Nanobody Swaps Against a Tyrosine Recombinase: Worked Questions

The target is a tyrosine recombinase from Enterobacterales, possibly one domain of it.

Target sequence: MPNRRYLTESEVHRLLVAAKQGRNPERDCCLIWMCYIHGCRVSEISHWRLSDVDFASECIYIHRLKNGFSTIHPLYPIEKEVLFSWIAKRSSYKNAESDWVFLSRNGNRISRQVMTPTY

Starting nanobody, numbered sequentially along the chain: QVQLVESGGGSVQPGESLRLSCQASGRTSLLYAMAWYRQAPGKQRELVARITIVVFEYYGDSAWGRFTISRDNTRNTVYLQMTSLNVEDTAVYYCNGEVLRRGDGPTLEDYWGRGTQVTVSS

Folding the sequences together gives this model.
């Protein structure tokens, strides 16, 4: 798989520093951590739905954009903590009744550009 | 490797306040959380307060209502503001850092400072 690349530790650090200084630090930090932990792209994580996150069973259903397959991933303690922290803040966003985990300030599903506004 | 350096300890009288600081250095790129623990003579080390990179705060029973944890992520520094101190708060206070490690699943590895003494006596 030439040319395919996942975030390095150094890249994650730089993204986290930038996110903490942005307008949506809790959301963007959560997004970056989830991308790093699951090895997922932003475009995949941006489609996460609250209904796919099962805290009681400690799992998440991850839908792949291509082929439509779903996979079940364990939800480790750090992931639960990070998601809980974001979801608590998410209640103050527009359209918080939406099923999208990650919302823009306008209440829409976030786009890929949210993670790299200055890159 | 992460190094943690505590400061701000000392001797105070009951009812007074202290502010502890802990600065993390070294390989801090995936430093997820920082915390304060304490250990009084003859007792087990206990959590005082913990704060994550998303500024979510956890407090132990002994700290409730009296202590405040805060974090400056740009400086990798955590603070513990302690108020209304009493003799039971006398202990060595340790800074803890939790670093994300990927493997078969994500885990947090603990790093510890050498501690700073807090003594509350009349």
């Amino acid at each position: 798989m030439p040319n395919r690349r996942y975030l390095t530790e150094s890249e994650v650090h730089r993204l986290l520093v930038a996110a903490k200084q942005g307008r949506n630090p809790e959301r963007d930090c959560c997004l970056i951590w989830m991308c790093y932990i699951h090895g997922c792209r932003v475009s995949e994580i941006s489609h996460w739905r609250l209904s796919d996150v099962d805290f009681a069973s400690e799992c998440i259903y991850i839908h792949r954009l291509k082929n439509g397959f779903s996979t079940i991933h364990p939800l480790y303690p750090i992931e639960k903590e990070v998601l809980f922290s974001w979801i608590a803040k998410r209640s103050s966003y527009k359209n918080a009744e939406s099923d999208w985990v990650f919302l823009s300030r306008n209440g829409n599903r976030i786009s890929r550009q949210v993670m790299t506004p200055t890159y | 490797q992460v190094q943690l350096v505590e400061s701000g300890g000392g001797s105070v009288q009951p009812g007074e306040s202290l502010r502890l600081s802990c600065q993390a250095s070294g390989r801090t790129s995936l430093l997820y959380a920082m915390a304060w623990y304490r250990q009084a003579p003859g007792k087990q080390r206990e959590l005082v307060a913990r704060i994550t990179i998303v500024v979510f705060e956890y407090y132990g029973d002994s700290a409730w209502g009296r202590f405040t944890i805060s974090r400056d992520n740009t400086r990798n520094t955590v603070y513990l503001q302690m108020t209304s101190l009493n003799v039971e708060d006398t202990a060595v206070y340790y800074c803890n850092g939790e670093v994300l490690r990927r493997g078969d699943g994500p885990t947090l590895e603990d790093y510890w400072g050498r501690g700073t003494q807090v003594t509350v006596s009349s």

Every structure and every effect on binding described here comes from a computer model's prediction, not from a laboratory measurement.

The starting nanobody is the current lead. One design makes three swaps: I53L and Y58R in CDR2, and R101K in CDR3. In the lead, I53 packs against the target's K20, Y58 packs against and hydrogen-bonds to the target's E81, and R101 has no lasting target contact. How does the trio fare?

Prediction: binding is stronger, and this design becomes the current lead. L53 now packs on the target's L16, while R58 and K101 make no steady contact. The contacts don't explain the gain, since Y58's are lost and little replaces them. With three swaps made together, none can be given the credit.

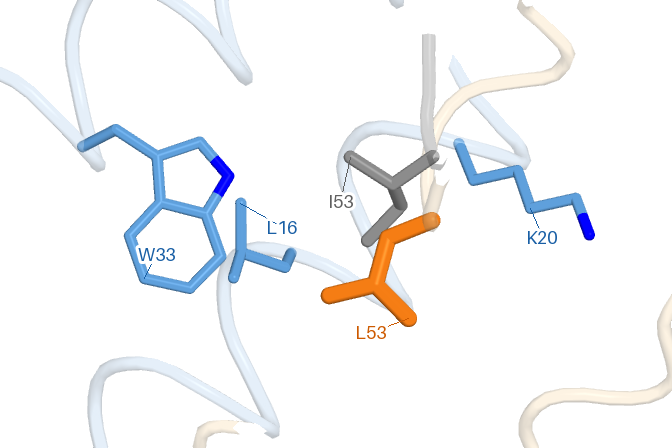
I53L in close-up, with the old side chain gray, the new one orange, and target residues L16, K20 and W33 blue. Only one of the repeated predictions is pictured each time, with dashes for its possible hydrogen bonds; the text follows the consensus of the predictions, so the two can differ.

Next comes a single CDR2 swap, T52I. In the current lead, T52 makes only marginal contact with the target's E81. What does exchanging a small polar side chain for a larger, greasy one do?

Prediction: affinity is far higher, and the T52I design takes over as the current lead. I52 packs on E81, and nearby L53 gains contact with the target's C29 and V82. A likely reason is that isoleucine offers more nonpolar surface than threonine for packing.

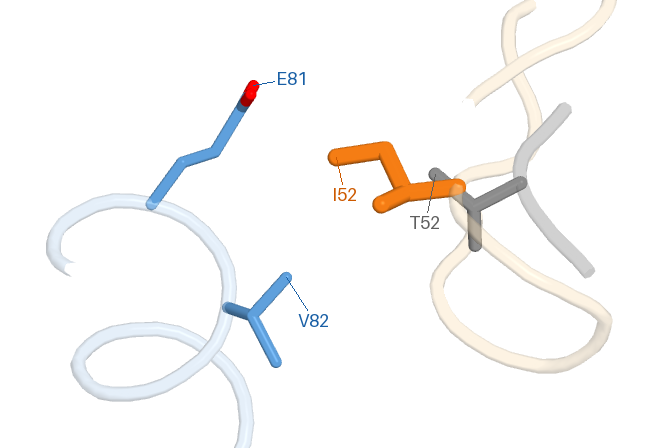
T52I in close-up, with target residues E81 and V82.

Now three swaps arrive together: Y32F in CDR1, V54A in CDR2 and G105R in CDR3. Y32 packs on the target's W33, I78, E81 and V82, and its side chain hydrogen-bonds to E81 and to the backbone of I78. V54 packs on the target's K20, and G105 barely meets the target's Y76. Does the set help or hurt?

Prediction: binding is about the same, so the current lead stays. F32 keeps its packing on W33, I78 and V82 but has no hydroxyl with which to make the hydrogen bonds. A54 still packs on K20, and R105 now packs on Y76. Gains and losses may offset one another, but the combination can't show which swap does what.

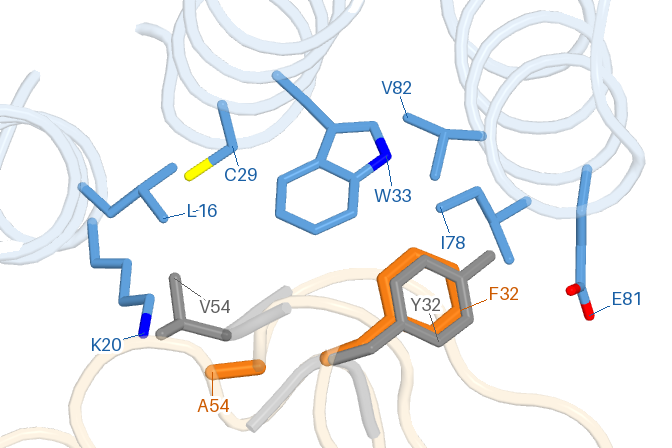
Y32F and V54A in close-up, with target residues L16, K20, C29, W33, I78, E81 and V82.

Consider R50K, in CDR2. R50 forms a salt bridge with the target's E81. Can lysine, also positively charged, stand in for it?

Prediction: affinity barely moves, and the current lead is kept. K50 makes no steady contact with the target, so the salt bridge is gone. Elsewhere, R102 gains a side-chain hydrogen bond to the backbone of the target's I37, while F56 loses packing on the target's W86. The bridge from R50 seems to add little on its own, perhaps because small shifts around it compensate.

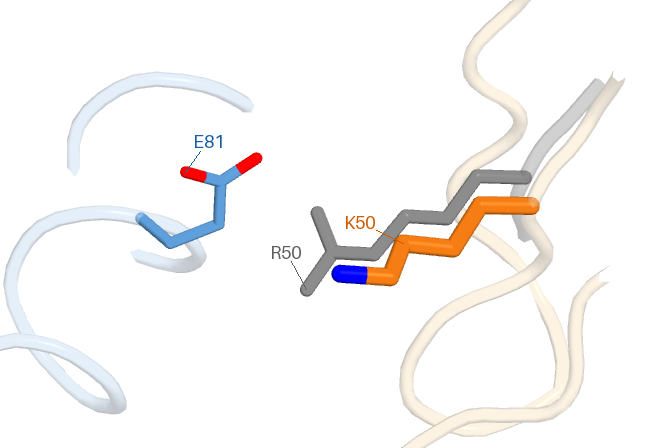
R50K in close-up, with target residue E81.

In CDR3, L100 packs on the target's Y36 and I37. The swap L100V trims this side chain slightly but leaves it nonpolar. Is the smaller residue enough?

Prediction: there is no real change in binding, and the current lead remains in place. V100 packs on the target's W33 and I78 instead. Both side chains are greasy, which probably lets either one find nonpolar partners here.

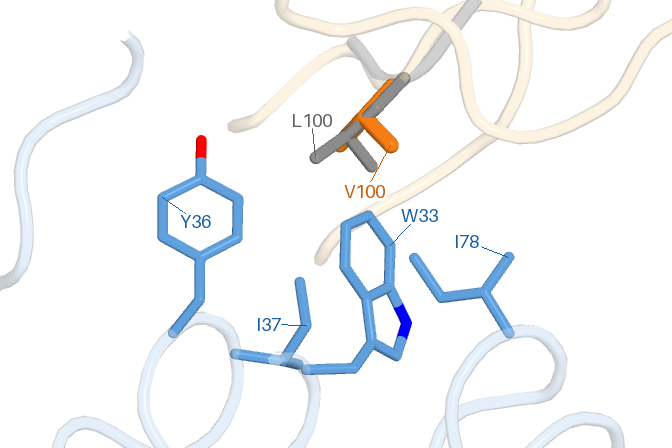
L100V in close-up, with target residues W33, Y36, I37 and I78.

V54, in CDR2, packs on the target's K20. The swap V54L keeps the side chain nonpolar and makes it longer. What follows?

Prediction: binding is stronger, and the V54L design becomes the current lead. L54 packs on the target's H13, L16 and V17, and L30 gains contact with the target's V12 and H13. In exchange, L53 gives up L16 and C29. The likely reason is leucine's extra reach, which brings more of the target's helical surface into contact.

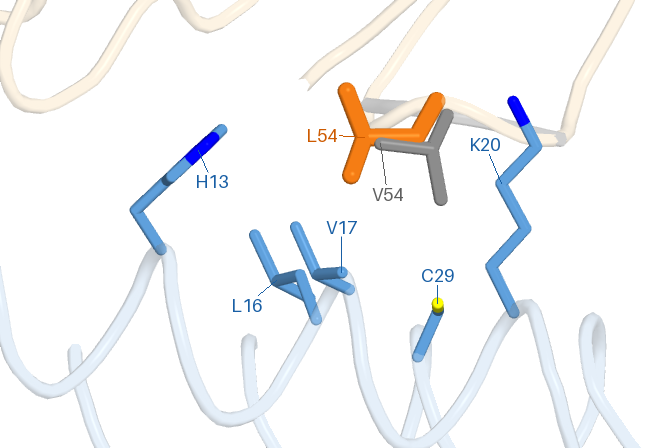
V54L in close-up, with target residues H13, L16, V17, K20 and C29.

R27, in CDR1, makes a salt bridge with the target's E9. The swap R27H puts in a side chain that is mostly uncharged at neutral pH. How much does the bridge matter?

Prediction: affinity is about level, and the current lead holds. H27 has no steady contact with the target, and L100 also loses its packing on the target's I37. The salt bridge to E9 therefore appears to contribute little here.

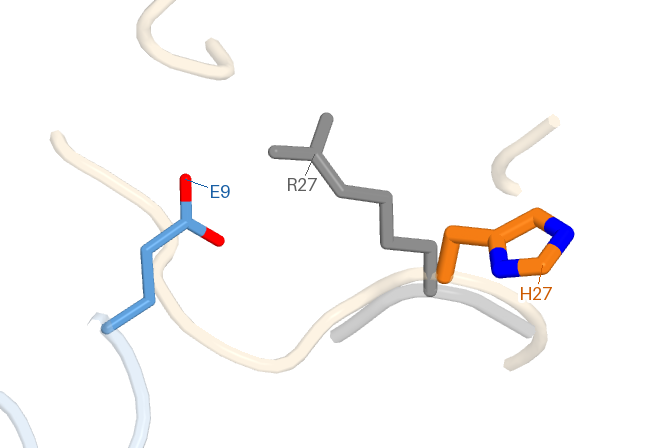
R27H in close-up, with target residue E9.

The next design combines L53A and L54I in CDR2 with R102K in CDR3. L53 packs on the target's W33 and V82, L54 on the target's H13, L16 and V17, and the side chain of R102 hydrogen-bonds to the backbone of the target's Y36. What does the combination do?

Prediction: binding is weaker, and the current lead is unchanged. A53 touches only V82. I54 moves to L16, K20, C29 and W33, and K102 keeps the hydrogen bond to Y36. Alanine's small size may cost useful packing, but the three swaps can't be separated.

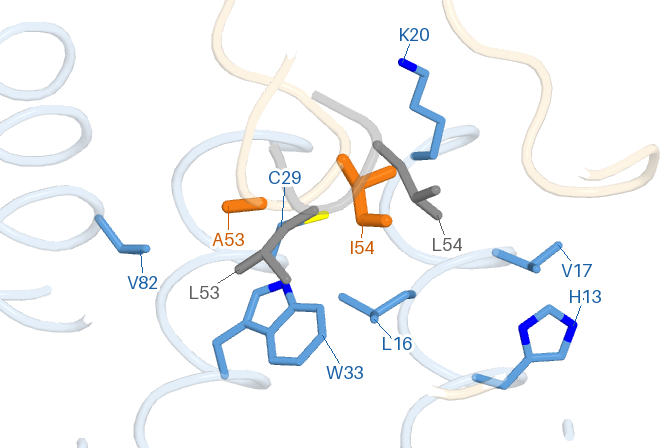
L54I and L53A in close-up, with target residues H13, L16, V17, K20, C29, W33 and V82.

F56, in CDR2, packs on the target's E26, V82, S85 and W86. The swap F56H retains an aromatic ring, but a smaller and more polar one. Does the ring suffice?

Prediction: affinity is far lower, and the current lead stays put. The model no longer places the binder with confidence, so no new contacts can be read. A polar ring is probably a poor replacement for phenylalanine's greasy one beside V82 and W86.

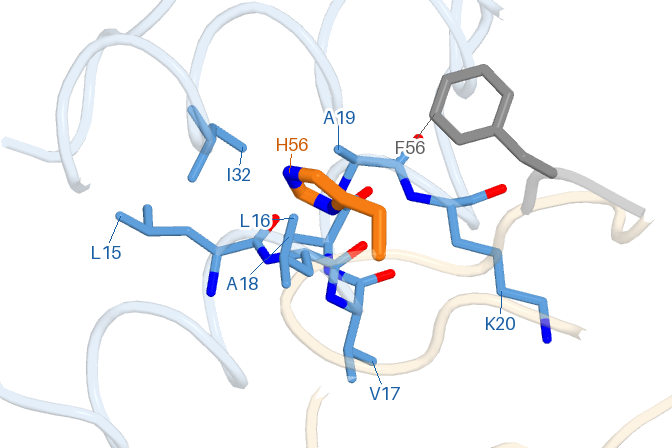
F56H laid onto the earlier design's pose, with target residues L15, L16, V17, A18, A19, K20 and I32.

L53, in CDR2, packs on the target's W33 and V82. The swap L53I changes only the shape of the side chain, since the two residues are isomers. Is shape alone important?

Prediction: binding is far weaker, and the current lead survives. I53 makes no steady contact with the target. Around it, L30 and L54 both lose the target's H13, and Y32 loses its hydrogen bond to the backbone of the target's I78. Isoleucine branches closer to the backbone than leucine does, and this spot is apparently sensitive to that difference.

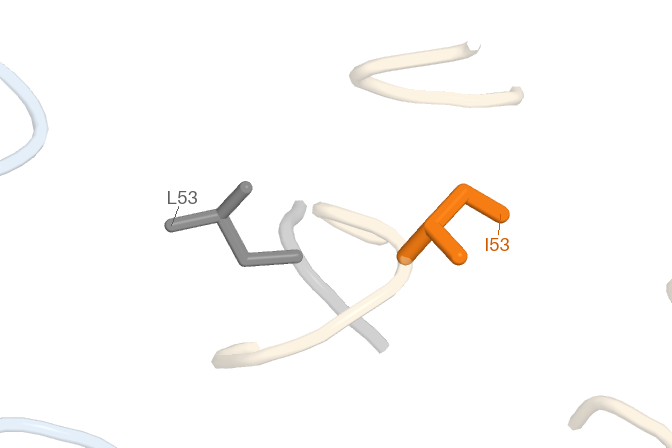
L53I, with the old binder laid onto the new pose; no target residue is close enough to be drawn.

Return to F56, with its packing on the target's E26, V82, S85 and W86. The swap F56R brings in a long, positively charged side chain, and the target's E26 is an acid. Could charge replace packing?

Prediction: affinity falls a long way, and the current lead remains. Again there is no trustworthy placement, so the fate of R56 is unknown. The possible attraction to E26 evidently does not make up for the lost aromatic, nonpolar surface.

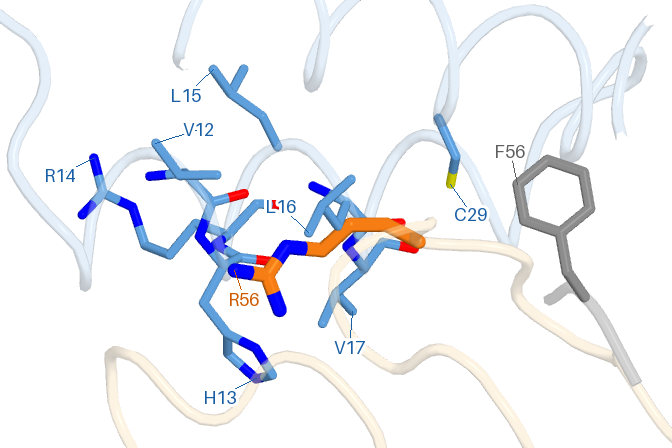
F56R laid onto the earlier design's pose, with target residues V12, H13, R14, L15, L16, V17 and C29.

R58, in CDR2, hydrogen-bonds to the target's S85. The swap R58Y restores the starting residue at this position. Does the lead depend on the arginine?

Prediction: binding is nearly identical, so the current lead is not replaced. Y58 also hydrogen-bonds to S85. Both side chains can form such a bond, which probably explains why either is accepted.

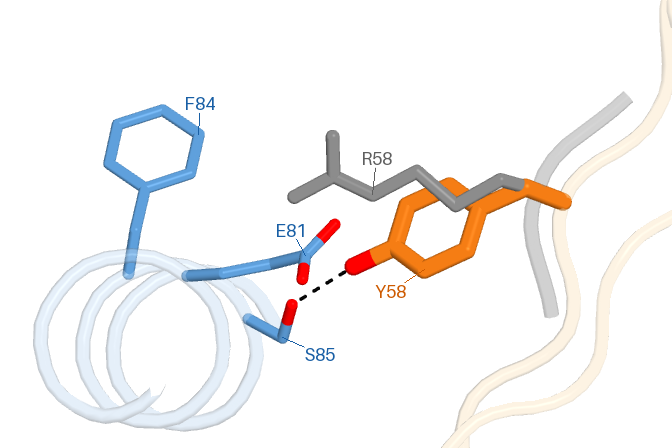
R58Y in close-up, with target residues E81, F84 and S85.

Three swaps come together again: L30S and Y32M in CDR1, and F56L in CDR2. L30 packs on the target's E9, V12, H13, W33 and Y36. Y32 packs on W33, I78, E81 and V82, with side-chain hydrogen bonds to E81 and the backbone of I78. F56 packs on E26, V82, S85 and W86. What is the net effect?

Prediction: affinity is lower, and the current lead stands. S30 hardly reaches E9, M32 keeps only W33, and L56 keeps V82 and S85. The broad loss of packing is a plausible cause, though no single swap can be blamed.

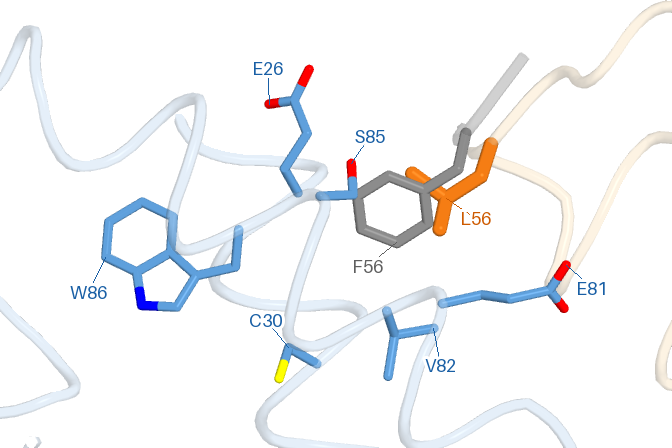
F56L in close-up, with target residues E26, C30, E81, V82, S85 and W86.

L53 packs on the target's W33 and V82. The swap L53F supplies a larger, aromatic side chain. Does more bulk mean better binding?

Prediction: binding is much weaker, and the current lead is retained. F53 actually touches more of the target, adding L16 and C29 to W33 and V82. However, L54 loses H13 and L16, and L30 loses H13. The bigger ring may be crowding its neighbors out of their places.

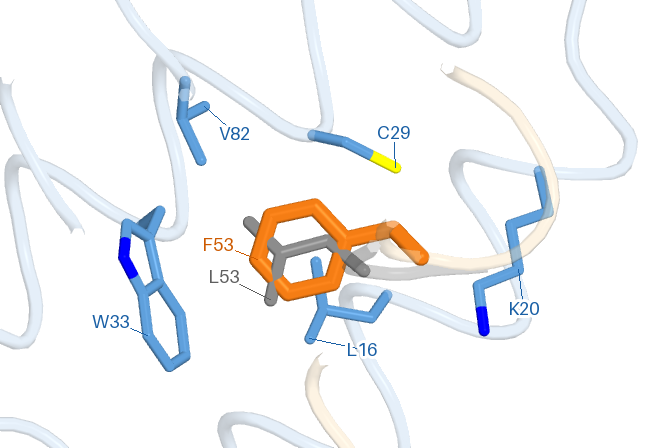
L53F in close-up, with target residues L16, K20, C29, W33 and V82.

I52, in CDR2, packs on the target's E81. The swap I52P replaces it with another nonpolar residue, but one whose side chain closes back onto the backbone. Can the loop accept it?

Prediction: affinity drops sharply, and the current lead carries on. The model finds no reliable placement, so P52's contacts are unknown. Proline's rigidity may disturb the shape of the loop.

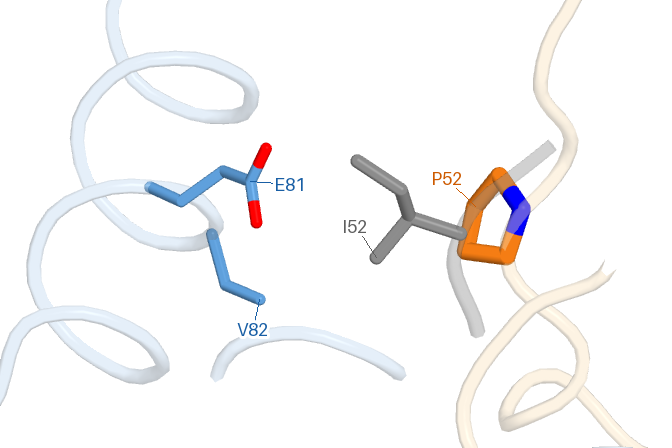
I52P laid onto the earlier design's pose, with target residues E81 and V82.

Another triple design joins S29F and L30T in CDR1 with R50I in CDR2. S29 hydrogen-bonds to the target's E9, L30 packs on the target's E9, V12, H13, W33 and Y36, and R50 has its salt bridge with the target's E81. How do the three do together?

Prediction: binding is far weaker, and the current lead is untouched. None of the new side chains can be placed with confidence. The set removes polar, greasy and charged contacts at once, which may be too much, but the share of each swap is unknown.

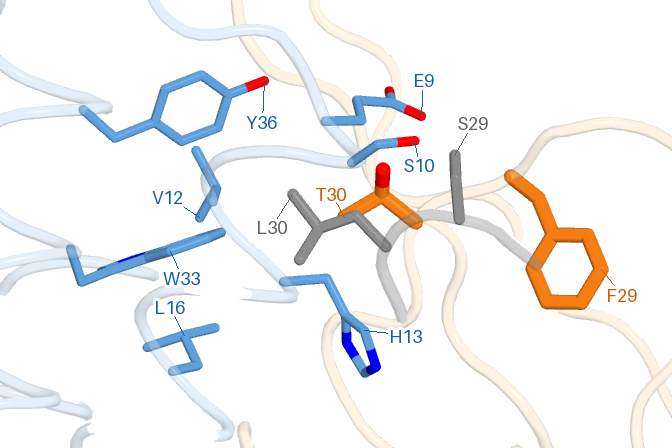
L30T and S29F laid onto the earlier design's pose, with target residues E9, S10, V12, H13, L16, W33 and Y36.

P106, in CDR3, packs on the target's Y76 and I78. The swap P106L exchanges a rigid nonpolar residue for a flexible one. Is the proline needed?

Prediction: affinity is essentially unchanged, and the current lead keeps its place. L106 still packs on Y76 but not on I78, and L100 loses I37. Retaining some nonpolar contact may be enough at this position.

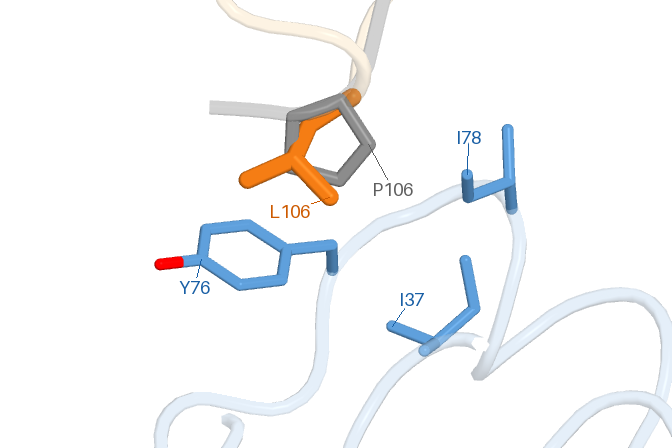
P106L in close-up, with target residues I37, Y76 and I78.

The overall best is therefore the V54L design, which carries I53L, Y58R, R101K, T52I and V54L. Its predicted affinity is far higher than that of the starting nanobody.

Final sequence: QVQLVESGGGSVQPGESLRLSCQASGRTSLLYAMAWYRQAPGKQRELVARIILLVFERYGDSAWGRFTISRDNTRNTVYLQMTSLNVEDTAVYYCNGEVLKRGDGPTLEDYWGRGTQVTVSS

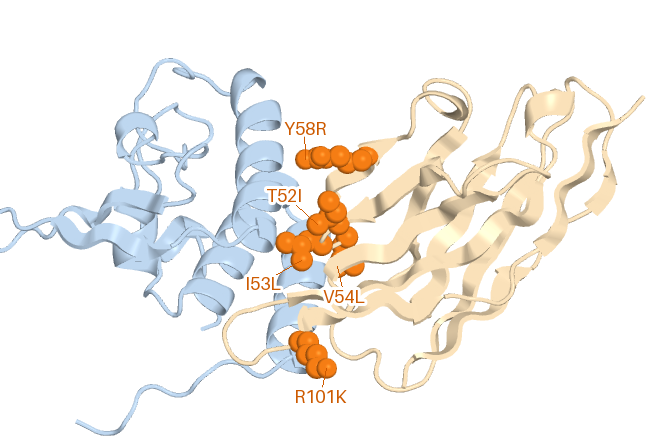
The whole final complex, with the target pale blue, the binder pale orange, and the side chains that differ from the start shown as orange spheres.

What does this target want from a binder? The predictions favor a greasy CDR2 set against its helices. Position 52 favors isoleucine over threonine, and proline should be avoided. Position 53 favors leucine: isoleucine and phenylalanine are each far worse alone, and alanine appears only in a weaker combination. Position 54 favors leucine over valine, while isoleucine there is untested by itself. Position 56 favors phenylalanine; avoid histidine and arginine, and treat leucine with caution, since it was tried only within a weaker set.

In CDR1, L30 and Y32 make many contacts and are sensible to keep, although their replacements were tried only in combinations. Elsewhere there is more freedom. Lysine at 50, histidine at 27, valine at 100, leucine at 106, and either arginine or tyrosine at 58 leave predicted binding about the same. The salt bridges to the target's E9 and E81 thus look individually dispensable, whereas well-shaped nonpolar packing from CDR2 does not.